# Notebook: redesigning a minibinder against a RimJ/RimL-family N-acetyltransferase

The target is a protein N-acetyltransferase of the RimJ/RimL family from Eubacteriales, possibly one domain of a longer protein.

Target sequence: MKLEKFSDKDKGLYKELVFNEEAMKMNLGRAFTKEEAEMFFQAVLEQNAEEGVLGFYKVCVSDSGEDEFIGMGALNDNEEFGAVEIEYMLLPKFWNRGLGTELAKILIAMSKDSGYERVVAITDPDNTYSKKILAKEGFSLAKEYVNDDGEPAELYMM

The binder is an 81-residue minibinder.

Starting design: MSKEEIVEILSRMRSGAAILYRIYLTSDDVEVEEEGSILRFRRKLNDDYTFEIEFDERTFKAKFYAITPDGKRVEVVPMRR

The structures are computed models, and every outcome reported below is a computational prediction of binding, not an experimental measurement.

In the starting model, the binder's helix 2 lies against the target's helical surface, with Ile19, Leu20 and Ile23 near target residues Phe56, Met39 and Ala43. Binder strand residues Leu45 and Phe51 also cover target Met39. Around this greasy center the charges pair up: binder Arg14, Arg22 and Arg43 form salt bridges with target Glu80, Glu79 and Glu46, while Arg80 and Arg81 near the C-terminus face more target acids. This design is the first reference, and each step edits the current one.

## Step 1: Arg22→Pro and Tyr49→Ala

Arg22→Pro falls in the binder's helix 2 and Tyr49→Ala in strand 3. Together they rank far worse, so the reference stays. Before the edits, Arg22 forms a salt bridge with target Glu79, and Tyr49 lies against target Glu38. Afterward the model finds no settled way for the binder to dock. Proline commonly disrupts helices, which may contribute, but the two edits are not separated.

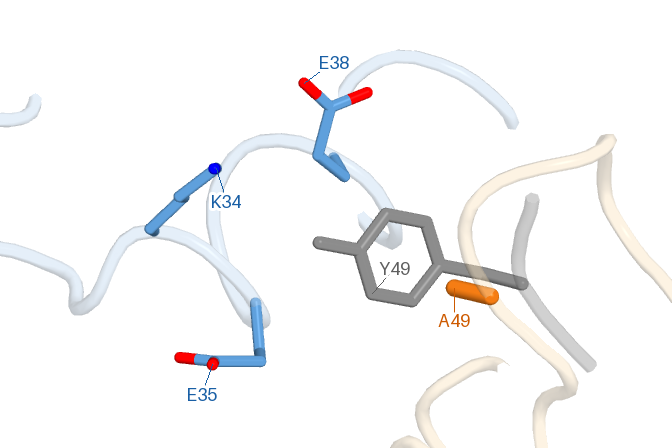
Tyr49→Ala with target residues Lys34, Glu35 and Glu38; the old side chain is gray, the new one orange and the target's residues blue. Only one of the repeated predictions is pictured each time, with dashes for its possible hydrogen bonds; the text follows the consensus of the predictions, so the two can differ.

## Step 2: Arg80→Trp

This edit is in the binder's C-terminal loop. It is predicted to be harmless, ranking about level, and the reference keeps Arg80. The arginine's salt bridges with target Asp149 and Glu151 disappear. Tryptophan instead covers target Met24, Phe32, Phe40, Met72 and Met89 and hydrogen-bonds to Glu87. A plausible reading is that the new aromatic contact offsets the lost charge pairing.

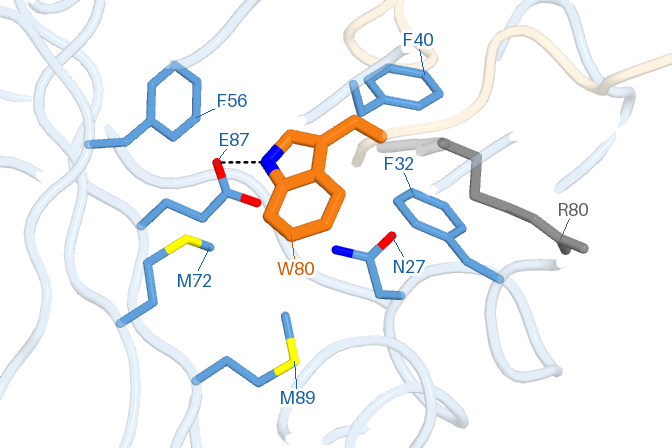
Arg80→Trp, with target residues Asn27, Phe32, Phe40, Phe56, Met72, Glu87 and Met89 drawn.

## Step 3: Val74→Phe

The edit sits in the binder's strand 5. It ranks better, and Phe74 joins the reference. Both side chains rest on target Glu35, but with phenylalanine the neighboring binder Tyr49 also reaches target Glu35 and Met39, and binder Arg14 pairs with target Asp149. The larger side chain probably fills this edge of the interface more fully.

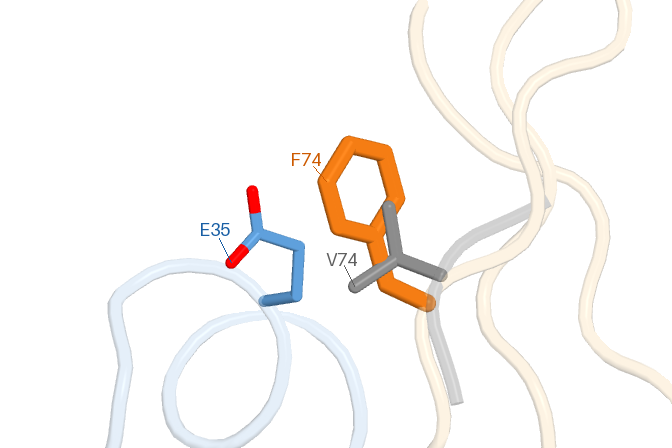
Val74→Phe beside target residue Glu35.

## Step 4: Met13→Gln and Ile23→Val

Met13→Gln is in a loop of the binder, Ile23→Val in helix 2. The pair comes out ahead in the prediction and is carried forward. Gln13 settles against target Asp148, which Met13 only grazed; a polar side chain plausibly suits that acid better. Val23 touches target Ala43 as well as Glu46. Binder Tyr24 gains a side-chain hydrogen bond to the backbone of target Met39, though Arg80 loses its salt bridge with Glu151. Credit cannot be divided between the edits.

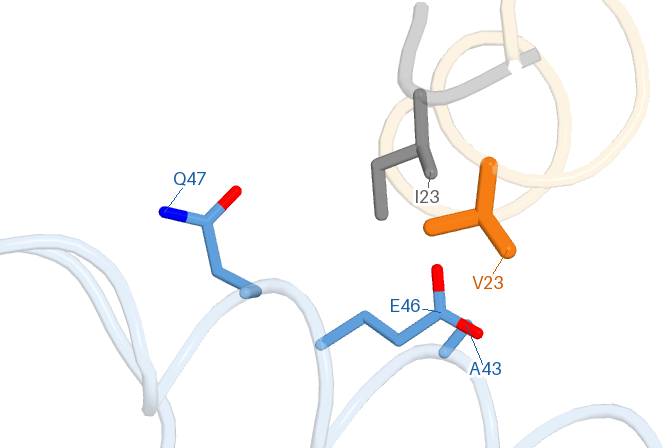
Ile23→Val, with target residues Ala43, Glu46 and Gln47.

## Step 5: Glu8→Arg, Ser15→Asp, Val23→Ile and Met79→Phe

These edits span the binder's helix 1, a loop, helix 2 and the C-terminal loop. The set is strongly disfavored by the calculation, and the reference is unchanged. Arg8 removes a like-charge approach to target Glu79 but finds no lasting partner. Asp15 trades Ser15's hydrogen bond to target Glu85 for contact with Tyr145, and places a negative charge near Glu80, a likely penalty. Ile23 loses target Ala43, while Phe79 keeps the contacts Met79 had. No single edit can be blamed.

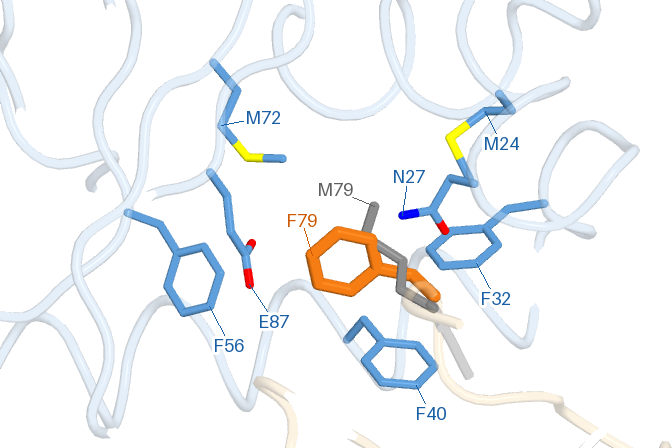
Met79→Phe among target residues Met24, Asn27, Phe32, Phe40, Phe56, Met72 and Glu87.

## Step 6: Ser15→Gly, Gly16→Glu, Ile19→Leu and Pro78→Gly

Gly15 lies in a loop of the binder, Glu16 and Leu19 in helix 2, and Gly78 near the C-terminus. Together they are predicted to be helpful, and all four enter the reference. The pose shifts. Glu16 now lies over target Leu28, Phe32 and Phe40, and its backbone hydrogen-bonds to Asp149. Leu19 keeps target Phe40, Ala43, Val44 and Phe56 but leaves Gln47. Gly15 gives up the serine's hydrogen bond to Glu85, and Gly78 makes little contact. Elsewhere, the backbone of binder Arg12 reaches target Lys143. The gain belongs to the set.

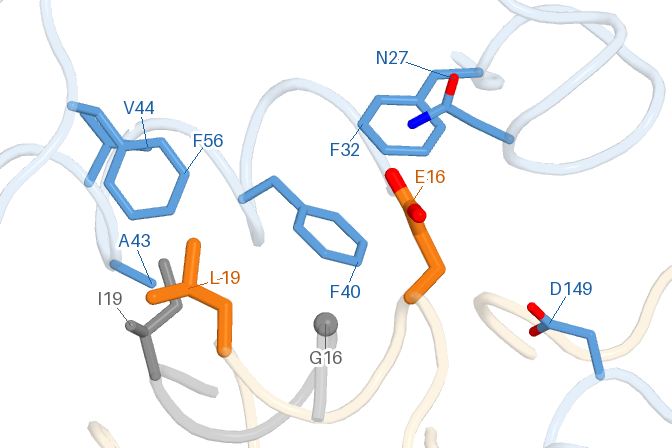
Ile19→Leu and Gly16→Glu, with target residues Asn27, Phe32, Phe40, Ala43, Val44, Phe56 and Asp149.

## Step 7: Arg14→Glu and Ile53→Val

Arg14→Glu is in a binder loop, Ile53→Val in strand 3. The pair ranks worse, leaving the reference as it was. Arg14 forms salt bridges with target Glu79 and Glu85, hydrogen-bonds through its side chain to the backbone of Asp77, and rests on Asn78 and Ile122. Glu14 keeps only a link to target Tyr145 and sits near Glu80, where like charges should repel. Residue 53 has no steady target contact in either form.

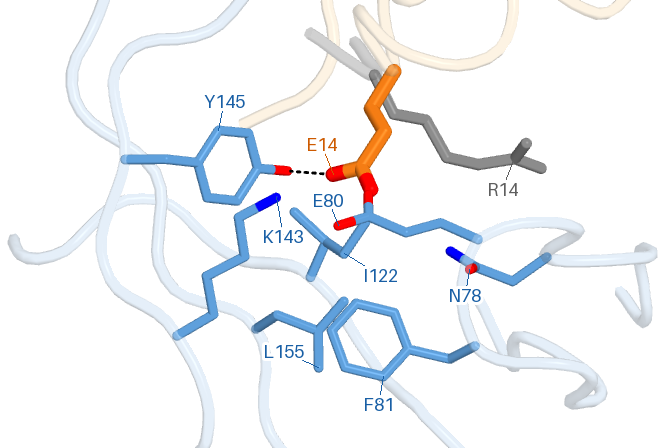
Arg14→Glu, with target residues Asn78, Glu80, Phe81, Ile122, Lys143, Tyr145 and Leu155.

## Step 8: Arg12→Lys and Phe74→Ile

These edits, in the binder's helix 1 and strand 5, are disfavored by the calculation; neither is kept. Lys12 lacks the backbone hydrogen bond Arg12 made to target Lys143. Ile74 still rests on target Glu35, but binder Gln13 leaves Asn147 and Arg14 no longer lies against Glu85. The contacts do not show which edit matters more.

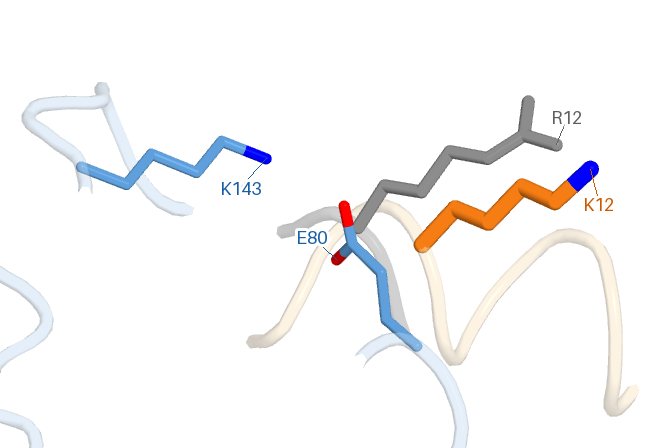
Arg12→Lys, with target residues Glu80 and Lys143.

## Step 9: Arg14→Tyr, Arg22→Tyr, Tyr24→Asn and Arg81→Ser

One edit is in a binder loop, two are in helix 2 and one is at the C-terminal end. The group comes out far behind in the prediction, and the reference stands. Three arginines lose their salt bridges with target acids: Glu79 and Glu85 for Arg14, Glu79 for Arg22, and Glu151 for Arg81. Asn24 also drops Tyr24's hydrogen bonds to the backbones of target Met39 and Ala43. Losing so much positive charge beside acids probably hurts, though the pose shifts too.

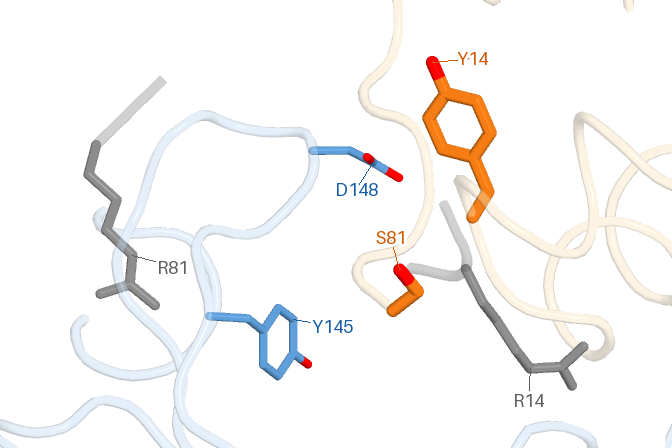
Arg14→Tyr and Arg81→Ser, with target residues Tyr145 and Asp148 and the old binder laid onto the new pose.

## Step 10: Arg14→Glu and Tyr24→Phe

With one edit in a binder loop and one in helix 2, this pair ranks worse and is set aside. Glu14 touches target Tyr145 but has none of the arginine's salt bridges. Phe24 still covers target Gln42 and Ala43 and adds Glu46, yet it lacks the hydroxyl that let Tyr24 hydrogen-bond to the target backbone. Either loss could contribute.

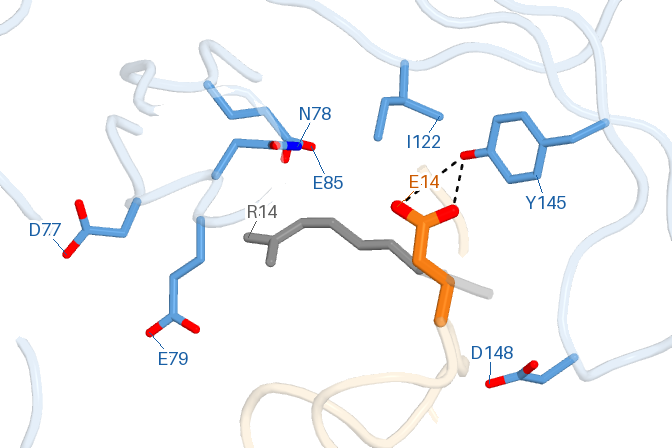
Arg14→Glu, with target residues Asp77, Asn78, Glu79, Glu85, Ile122, Tyr145 and Asp148.

## Step 11: Arg14→Glu

Here the binder's loop edit stands alone. It is predicted to be harmful, and Arg14 remains in the reference. The salt bridges with target Glu79 and Glu85 vanish, and Glu14 lies close to Glu80, keeping just a backbone hydrogen bond, now to Asp148. Reversed charge beside several acids is the likeliest explanation.

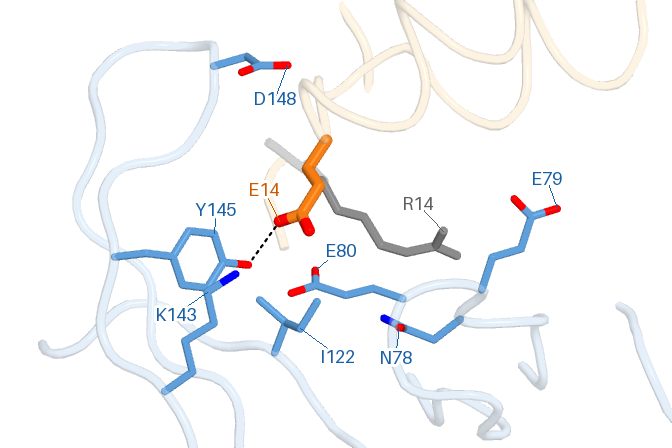
Arg14→Glu, with target residues Asn78, Glu79, Glu80, Ile122, Lys143, Tyr145 and Asp148.

## Step 12: Phe51→Tyr, Phe74→Val, Val77→Phe and Arg81→Phe

The edits fall in the binder's strands 3 and 5 and its C-terminal loop. As a set they rank far worse, and the reference holds. Tyr51 still covers target Met39, and Phe77 even gains Phe32. But Val74 only brushes target Glu35, and Phe81 loses the salt bridge with Glu151. An uncharged ring cannot form that pairing, although the set hides each edit's share.

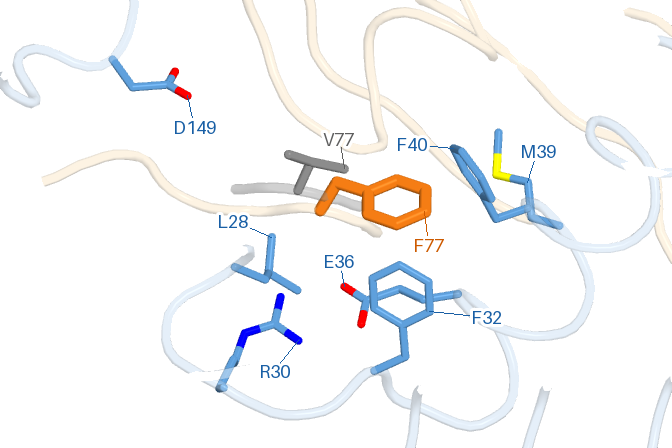
Val77→Phe, with target residues Leu28, Arg30, Phe32, Glu36, Met39, Phe40 and Asp149.

## Step 13: Arg14→Met, Leu20→Val, Arg43→Pro and Ala66→Val

Spread over a binder loop, helix 2 and strands 2 and 4, these edits are heavily disfavored by the calculation. None is adopted. Met14 gives up the salt bridges with target Glu79 and Glu85, and Pro43 the one with Glu46. Val20 exchanges target Met39 for Ala43, while Val66 adds Glu35. The pose shifts, and the missing positive charges are a reasonable partial explanation.

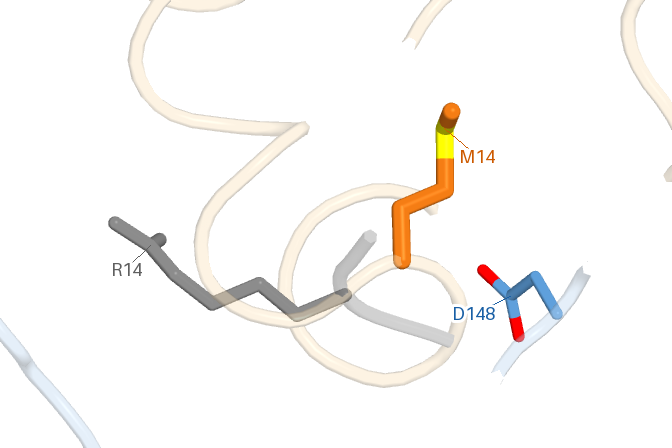
Arg14→Met beside target residue Asp148, with the old binder laid onto the new pose.

## Step 14: Gln13→Thr, Glu16→Lys, Leu20→Ile and Leu45→Phe

These edits touch a binder loop, helix 2 and strand 2. Their combination is predicted to be very harmful, so the reference is retained. Thr13 barely meets target Asp148, and Lys16 swaps its place over Leu28, Phe32 and Phe40 for a salt bridge with Glu87. Ile20 loses target Met39, whereas Phe45 gains Glu38 and Gln42. The pose shifts, and the contacts do not single out a cause.

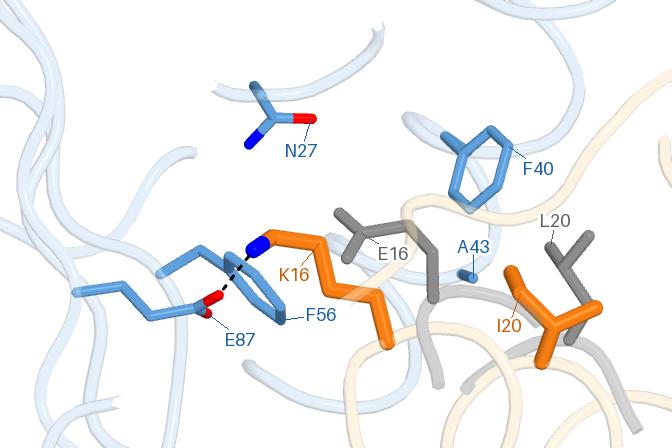
Glu16→Lys and Leu20→Ile, with target residues Asn27, Phe40, Ala43, Phe56 and Glu87 and the old binder laid onto the new pose.

## Step 15: Tyr24→Phe

This lone edit in the binder's helix 2 ranks worse, and Tyr24 stays. Phenylalanine keeps the packing on target Gln42 and Ala43 and adds Glu46. What goes is the side-chain hydrogen bonding to the backbones of Met39 and Ala43. The missing hydroxyl is the likely reason.

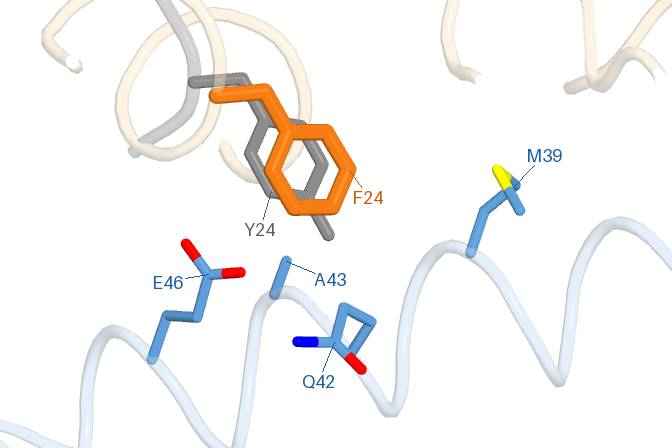
Tyr24→Phe, with target residues Met39, Gln42, Ala43 and Glu46.

## Step 16: Ser11→Lys, Leu45→Ala, Glu75→Leu and Arg81→Gly

Located in the binder's helix 1, strands 2 and 5 and C-terminal loop, these edits come out far behind in the prediction. The reference does not change. Lys11 gains a salt bridge with target Glu79, but Gly81 loses the one with Glu151. Ala45 still reaches target Met39 with a smaller side chain, and residue 75 only grazes Glu36 either way. The pose shifts, and the blame cannot be divided.

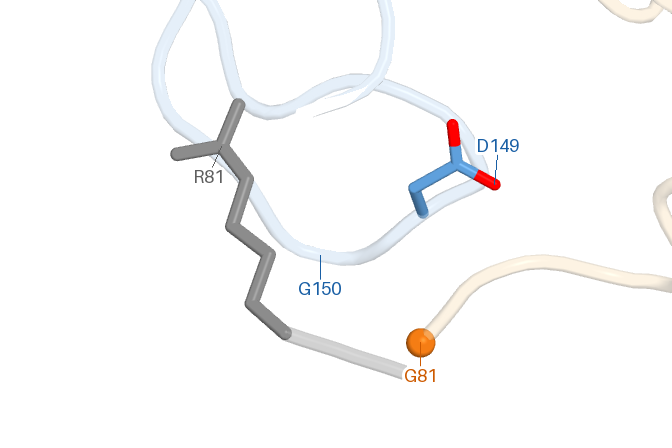
Arg81→Gly, with target residues Asp149 and Gly150 and the old binder laid onto the new pose.

## Step 17: Ile53→Val and Phe74→Ile

Both edits lie in binder strands, 3 and 5. The pair ranks far worse and is not carried forward. Residue 53 makes no steady target contact before or after. Ile74 merely grazes target Glu35, where Phe74 rests more closely. The pose also shifts, and these contacts do not fully explain the size of the drop.

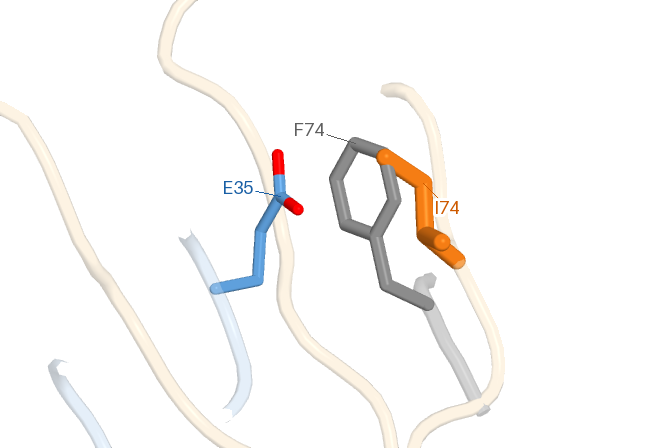
Phe74→Ile beside target residue Glu35.

## Step 18: Arg14→Glu and Lys72→Glu

One edit is in a binder loop, the other in strand 5. They are predicted to be harmful together, and the reference stays put. Glu14 again loses the salt bridges with target Glu79 and Glu85 and sits near Glu80, a probable like-charge clash. Residue 72 has no steady target contact in either form.

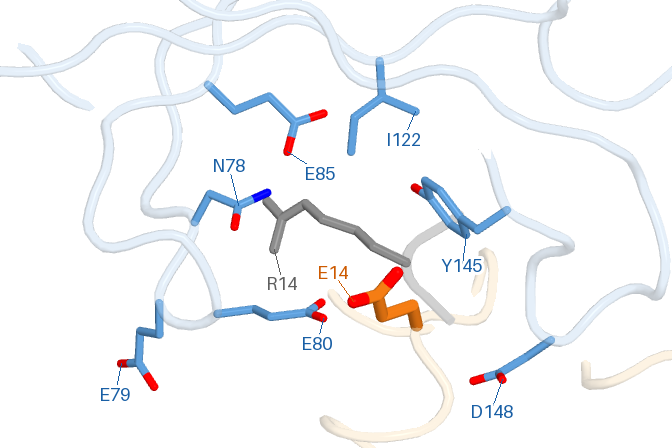
Arg14→Glu, with target residues Asn78, Glu79, Glu80, Glu85, Ile122, Tyr145 and Asp148.

## The best design and what this target wants

The best design is the reference set at step 6, predicted to be far better than the start. It carries Gln13, Gly15, Glu16, Leu19, Val23, Phe74 and Gly78.

Final design: MSKEEIVEILSRQRGEAALLYRVYLTSDDVEVEEEGSILRFRRKLNDDYTFEIEFDERTFKAKFYAITPDGKRFEVVGMRR

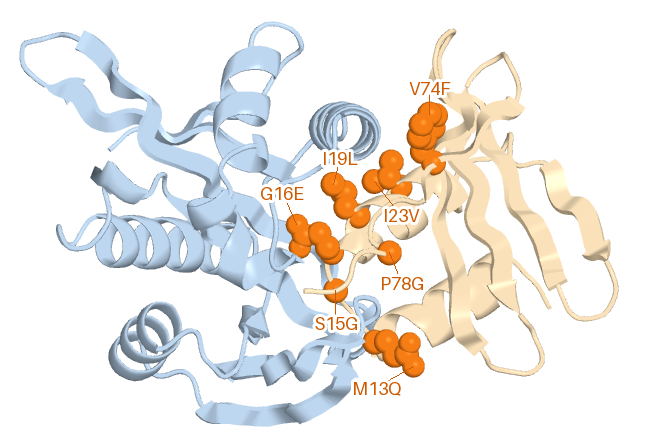
The whole final complex, with the target pale blue, the binder pale orange and the side chains that differ from the start shown as orange spheres.

The predictions favor a binder that pairs positive charge with the target's acids around a greasy center. Position 14 is the clearest case: arginine engages target Glu79 and Glu85, and glutamate ranks worse even alone. Tyrosine and methionine there also sit in losing sets. Arginines at 22, 43 and 81 pair with target Glu79, Glu46 and Glu151; every set that removes one ranks far worse, though none tests it alone. Position 80 is more forgiving, since tryptophan does about as well as arginine.

Position 24 favors tyrosine, with both its ring and its hydroxyl. Position 74 favors phenylalanine over valine, and isoleucine appears only in losing pairs. Leucines at 19, 20 and 45 cover the patch around target Met39, Phe40 and Ala43, but their exact shape is never tested alone. Gln13 and Glu16 belong to winning sets, so their own shares remain open.

What to avoid is chiefly an acidic side chain facing target Glu79, Glu80 and Glu85. Proline at 22 or 43 also looks risky, on bundled evidence only.